# Editing a minibinder against a winged helix-turn-helix domain

The target is a winged helix-turn-helix DNA-binding domain protein from an unclassified Caudoviricetes virus, and the sequence used may be just one domain of it.

Target sequence: MYSIQRLASMLTGGDVVAGCYYKILKAVHDGNLRDYDLNIDIYCNALSYLERCHAIKMLDSDDWAITDFGKDVVTRAENMK

Starting binder, 86 residues: NELKELEDEAFELMDEEISPEEKHRRVLEIAERLEEIVDESFREDVKELIEIIEEVDPEEADEVALALLFLIAGIMQAIAIKKANN

The site is mostly helical. The target offers nonpolar and aromatic side chains, including L7, M10, L11, Y21, Y49, C53 and F69, alongside charged R6, R52, D72 and R76 and a loop running from G13 to D15. The binder meets it mainly with helices 1, 3 and 4. All structures and binding effects described here are computed, not measured.

Every edit is to the binder, and each mutant is built from and compared with the best design so far.

## D62->E and E63->K

Following D62->E and E63->K in helix 4, the binder is predicted to bind more tightly. Position 62 rests against target F69 either way. E63 forms a salt bridge with target R76 but lies near the like charge of target D72; K63 reverses this, pairing with D72 while lying near R76. That trade may be favorable, though neither edit is tested alone. Both are carried forward.

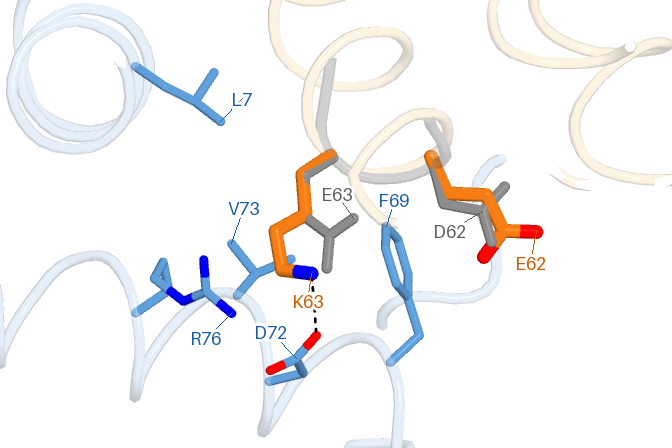
E63->K and D62->E, with old side chains in gray, new ones in orange, and target L7, F69, D72, V73 and R76 in blue. Each close-up shows one of several predicted models, with close polar atoms joined by dashes; only those that persist from model to model count as bonds in the text.

## E7->D and E60->R

E7->D with E60->R makes for a far worse predicted binder, with no reliable placement on the target. In helix 1, E7 hydrogen-bonds to target Y49, which a shorter aspartate may not reach. Loop residue E60 pairs with target R76, so arginine could turn attraction into repulsion.

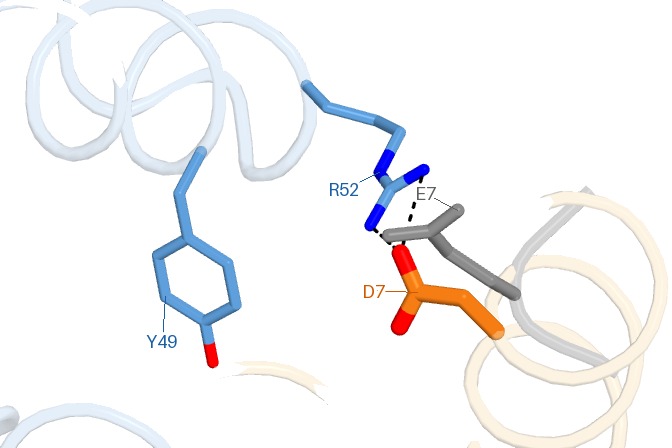
E7->D beside target Y49 and R52.

## D39->E, D45->R, E48->D and M76->K

With D39->E, D45->R, E48->D and M76->K, binding is expected to increase. In helix 3, D45 only grazes target M10, whereas R45 forms a salt bridge with target D15, a plausible source of the gain. Position 48 keeps its salt bridge to target R6, binder K76 just reaches target Y49, and loop position 39 makes no lasting contact. All four edits are kept.

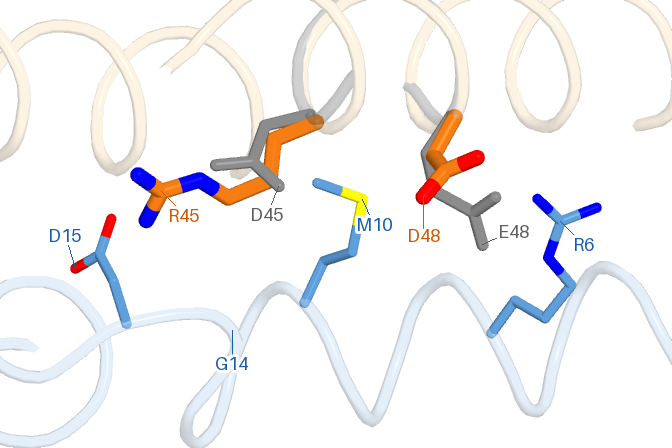
D45->R and E48->D with target R6, M10, G14 and D15.

## F70->D and L71->S

F70->D and L71->S make the binder bind far worse in the prediction, leaving its position uncertain. F70, in helix 4, sits against target L11, A18, Y21 and L50, while L71 merely brushes target D15. Putting a carboxylate in place of the ring, among largely nonpolar neighbors, is the likelier cause.

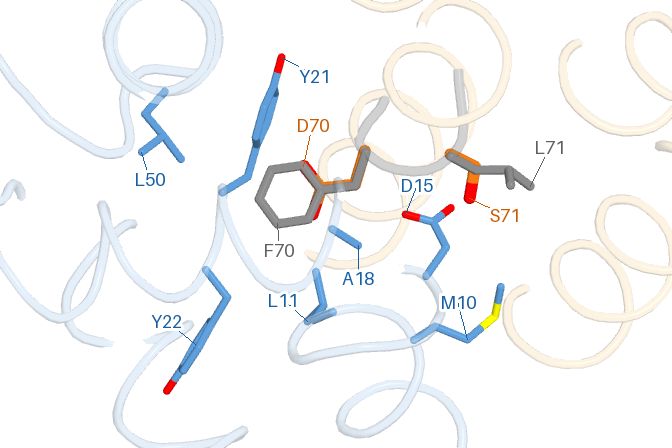
F70->D and L71->S, laid onto the earlier pose, with target M10, L11, D15, A18, Y21, Y22 and L50.

## E55->D and E62->Y

The mutant with E55->D and E62->Y is predicted to bind far less tightly. In helix 3, D55 keeps the contact with target S3 and adds a hydrogen bond to it. Y62 stays against target F69 and hydrogen-bonds to target D72. These apparent gains leave the decline unexplained.

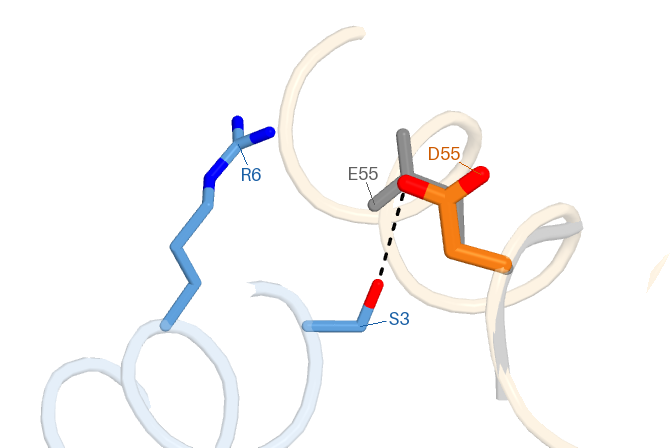
E55->D near target S3 and R6.

## L49->W, E55->L, K63->Y and L66->I

When you put L49->W, E55->L, K63->Y and L66->I into the binder, predicted affinity falls. W49 reaches target L7 as well as M10, and L55 makes a backbone hydrogen bond to target S3. However, Y63 gives up the salt bridge to target D72, and I66, in helix 4, loses target L11 and V73. Binder E51 also parts from target R6. These losses may outweigh the new packing.

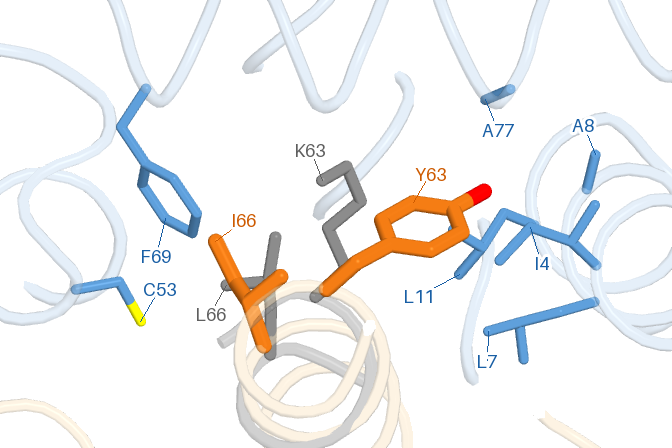
K63->Y and L66->I among target residues including L7, L11, C53 and F69.

## F11->W and A73->D

Following F11->W and A73->D, the binder is expected to bind far less tightly, and no dependable complex emerges. F11, in helix 1, lies against target Y49, R52 and C53, where tryptophan may be too bulky. A73, in helix 4, meets target Y21 and Y49, and aspartate would push a charge against those rings.

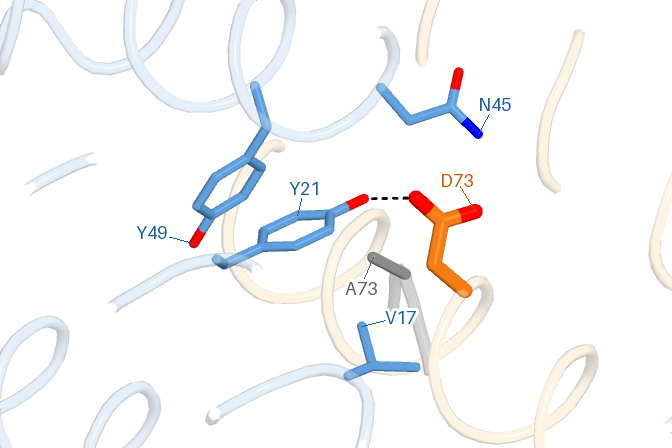
A73->D with target V17, Y21, N45 and Y49.

## F11->E, E51->K, L69->S and F70->K

Together, F11->E, E51->K, L69->S and F70->K make for a far worse predicted binder that cannot be placed with confidence. Both phenylalanines become charged, and serine removes the leucine that touches target Y49. E51->K also puts a positive charge where there was a salt bridge to target R6. Any of these could be damaging.

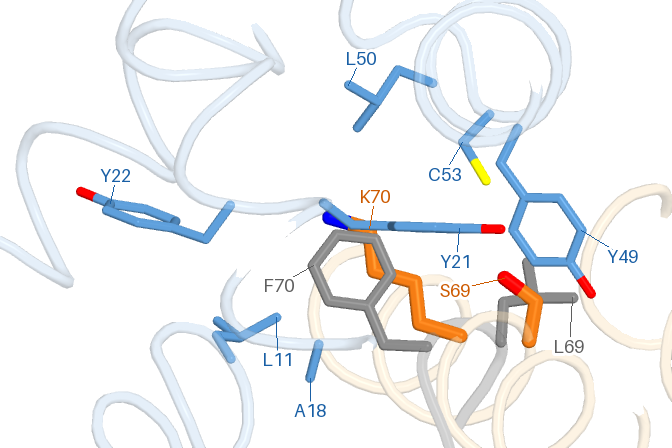
F70->K and L69->S, laid onto the earlier pose, with target residues including L11, Y21, Y49 and L50.

## F11->L and R45->H

With F11->L and R45->H, binding is expected to decrease sharply, and the binding pose is unresolved. Leucine is nonpolar but lacks the broad ring that F11 lays against target Y49, R52 and C53. Histidine, shorter than arginine and usually neutral, is unlikely to preserve the salt bridge to target D15.

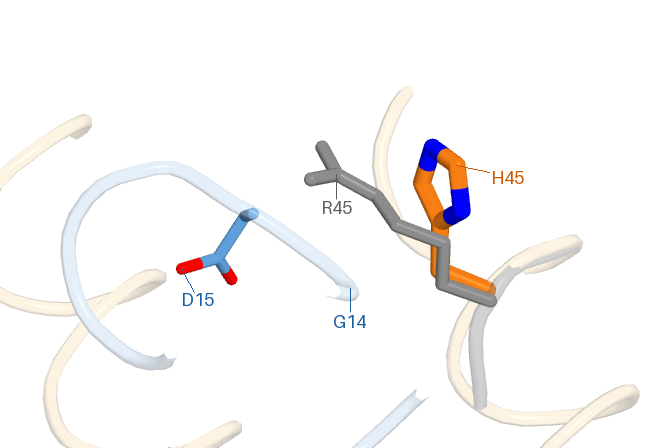
R45->H, laid onto the earlier pose, near target G14 and D15.

## V56->W and L66->I

V56->W and L66->I make the modelled binder bind far worse. Loop residue V56 only skims target S3, while W56 contacts target S3, I4 and L7. Yet I66 keeps only target C53, losing L11, F69 and V73, and binder A67 loses target L11. Isoleucine branches closer to the backbone than leucine and may fit poorly, or the tryptophan may shift the interface.

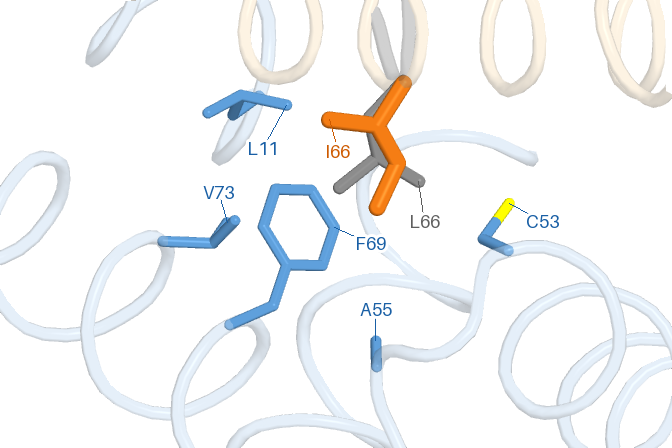
L66->I with target L11, C53, A55, F69 and V73.

## E62->R and L71->H

The mutant with E62->R and L71->H is predicted to bind more tightly. R62 rests on target F69 as before. Where L71 scarcely reached the target, H71 hydrogen-bonds to the backbone of target M10 and G13 and lies against G14 and A18. A polar ring seems suited to this exposed backbone, although the edit is not isolated. Elsewhere, binder I53 gains target M10, while binder E51 loses target R6. Both edits are carried forward.

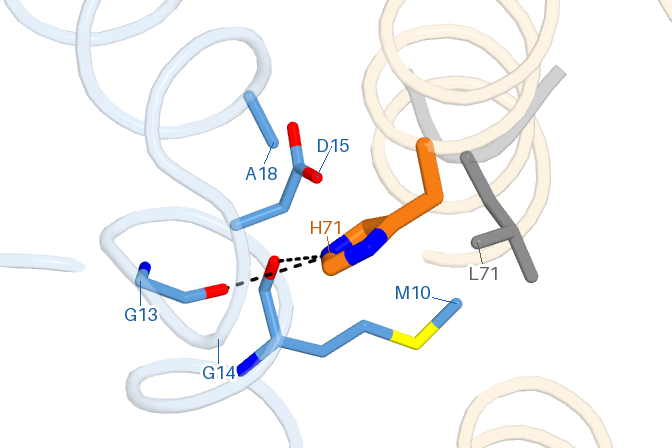
L71->H with target M10, G13, G14, D15 and A18.

## E7->M and K63->R

When you put E7->M and K63->R into the binder, predicted affinity falls steeply, and no trustworthy pose remains. Methionine cannot match the hydrogen bond from E7 to target Y49. K63 now lies among target L7, F69, V73 and R76 while pairing with D72; arginine keeps the charge, but its larger head may not fit.

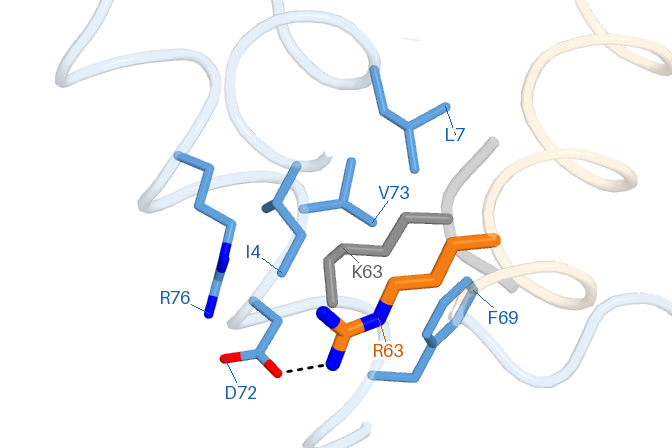
K63->R among target I4, L7, F69, D72, V73 and R76.

## I52->V, K63->E, H71->L and G74->S

Following I52->V, K63->E, H71->L and G74->S, the binder is predicted to bind less tightly. V52 keeps target R6 and M10 and adds L7, and S74 gains a hydrogen bond to target D15. But E63 trades target D72 for R76 and packs less widely, while L71 loses the histidine's backbone hydrogen bonds. The decline is consistent with K63, H71 or both being useful, though binder D8 also loses its salt bridge to target R52.

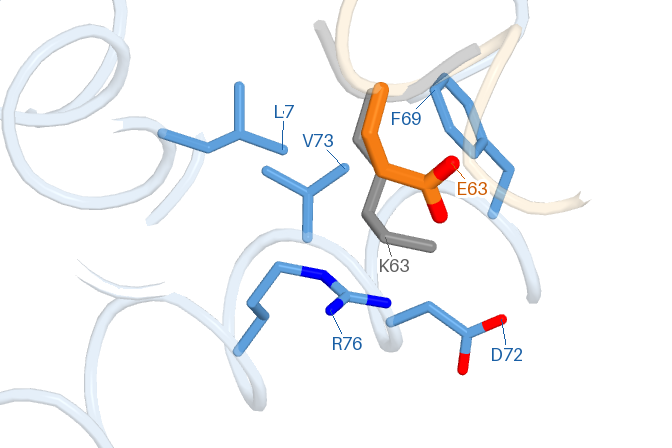
K63->E with target L7, F69, D72, V73 and R76.

## E7->F, E60->M, R62->V and F70->R

E7->F, E60->M, R62->V and F70->R make for a far worse predicted binder, without a credible docked position. The edits remove the side chains that hydrogen-bond to target Y49 and pair with target R76, and shorten the one on target F69. They also bring a charge to the patch formed by target A18, Y21, Y22 and L50. Their effects cannot be separated.

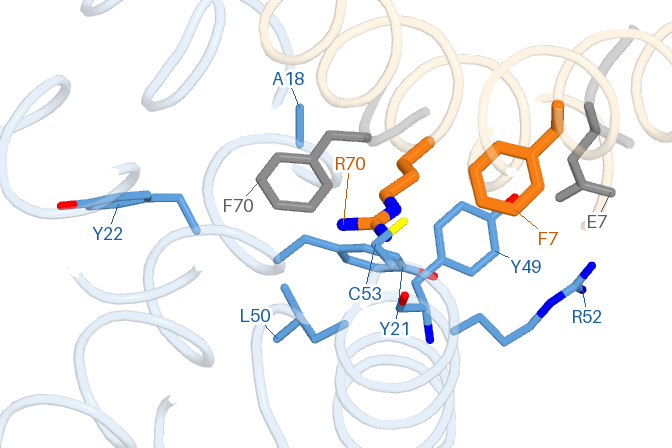
F70->R and E7->F, laid onto the earlier pose, with target residues including Y21, Y22, Y49 and L50.

## I52->Y, A67->D, F70->I and Q77->I

With I52->Y, A67->D, F70->I and Q77->I, binding is expected to decrease greatly, and the arrangement of the complex is in doubt. Tyrosine may crowd target R6 and M10, and D67 would set a charge against target M10 and L11. I70 offers the target's tyrosines no aromatic ring, while I77 alters the contact with target V17.

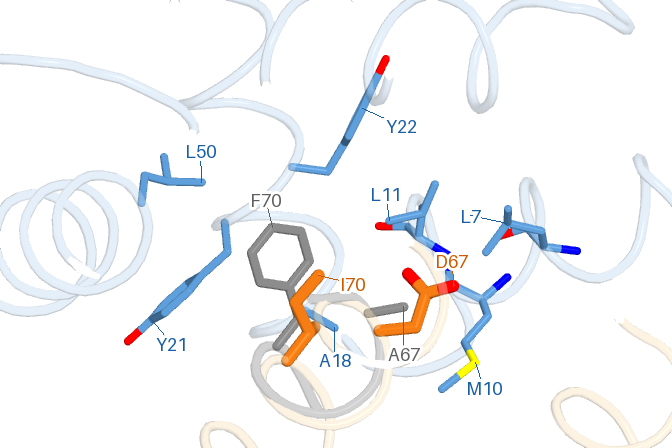
F70->I and A67->D, laid onto the earlier pose, with target residues including M10, L11, Y21 and Y22.

## R45->Y, L49->F, D57->E and L66->I

R45->Y, L49->F, D57->E and L66->I make the binder bind far worse in the model, which finds no convincing pose. Y45 cannot form the salt bridge to target D15. F49 adds bulk against target M10, and E57 lengthens a loop residue touching target Y2. I66 has lost packing in earlier mutants and may do so again.

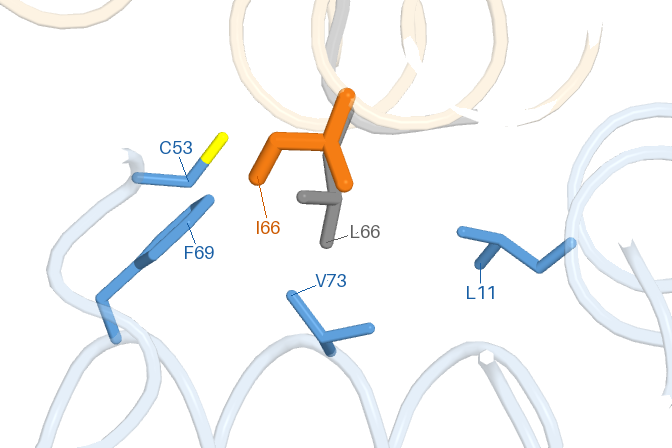
L66->I, laid onto the earlier pose, with target L11, C53, F69 and V73.

## E54->K, E55->Q, V64->L and F70->Q

The mutant with E54->K, E55->Q, V64->L and F70->Q is predicted to bind far less tightly, with an ill-defined position on the target. E54 and V64 make only glancing contacts. The likelier costs are Q55, which lacks the charge that now pairs with target R6, and Q70, which replaces a well-packed ring with a polar amide.

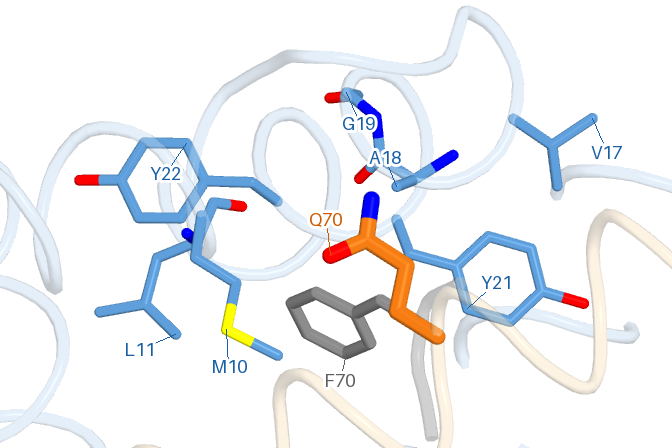
F70->Q, laid onto the earlier pose, with target residues including L11, A18, Y21 and Y22.

## E59->D and R62->T

When you put E59->D and R62->T into the binder, predicted affinity roughly holds. Loop position 59 has no persistent target contact, and T62 still rests on target F69, suggesting that the arginine's charge is dispensable. The edits are not kept.

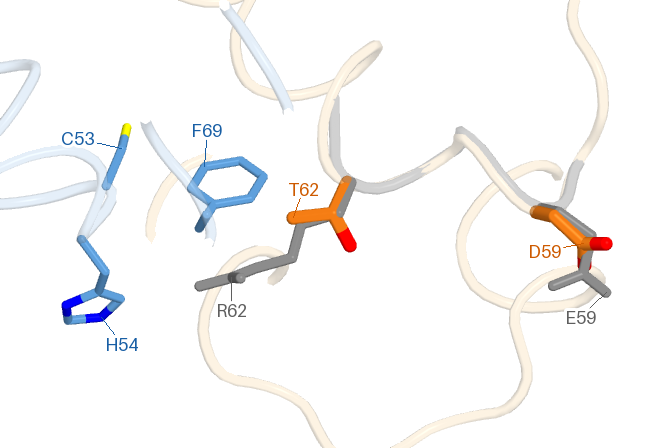
R62->T and E59->D with target C53, H54 and F69.

## The best design and what the target wants

The best design overall is the mutant that introduced E62->R and L71->H. Relative to the start it carries D39->E, D45->R, E48->D, D62->R, E63->K, L71->H and M76->K. It is predicted to bind far better than the starting binder, with a confidently modelled interface.

Final sequence: NELKELEDEAFELMDEEISPEEKHRRVLEIAERLEEIVEESFRERVKDLIEIIEEVDPEEARKVALALLFHIAGIKQAIAIKKANN

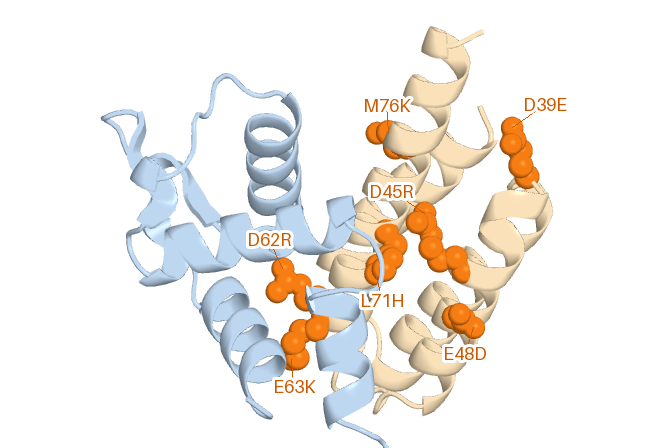
The whole final complex, with the target pale blue, the binder pale orange and side chains that differ from the start as orange spheres.

The predictions favor a nonpolar center, with phenylalanine at binder position 11 against target Y49, R52 and C53, and at 70 against target A18, Y21, Y22 and L50. They favor leucine at 66, small alanines at 67 and 73, and aliphatic residues at 49 and 52 over target M10.

Around that center, they favor matched polar partners: binder E7 with target Y49, R45 with target D15, E55 with target R6, E60 with target R76, K63 with target D72, and H71 with the backbone of target M10 and G13. Position 62 appears to accept several side chains.

Because edits always come in groups, these preferences are inferences. The predictions argue against charges in the nonpolar center, replacing either phenylalanine, isoleucine at 66, and assuming that an added contact or a conservative swap will be harmless.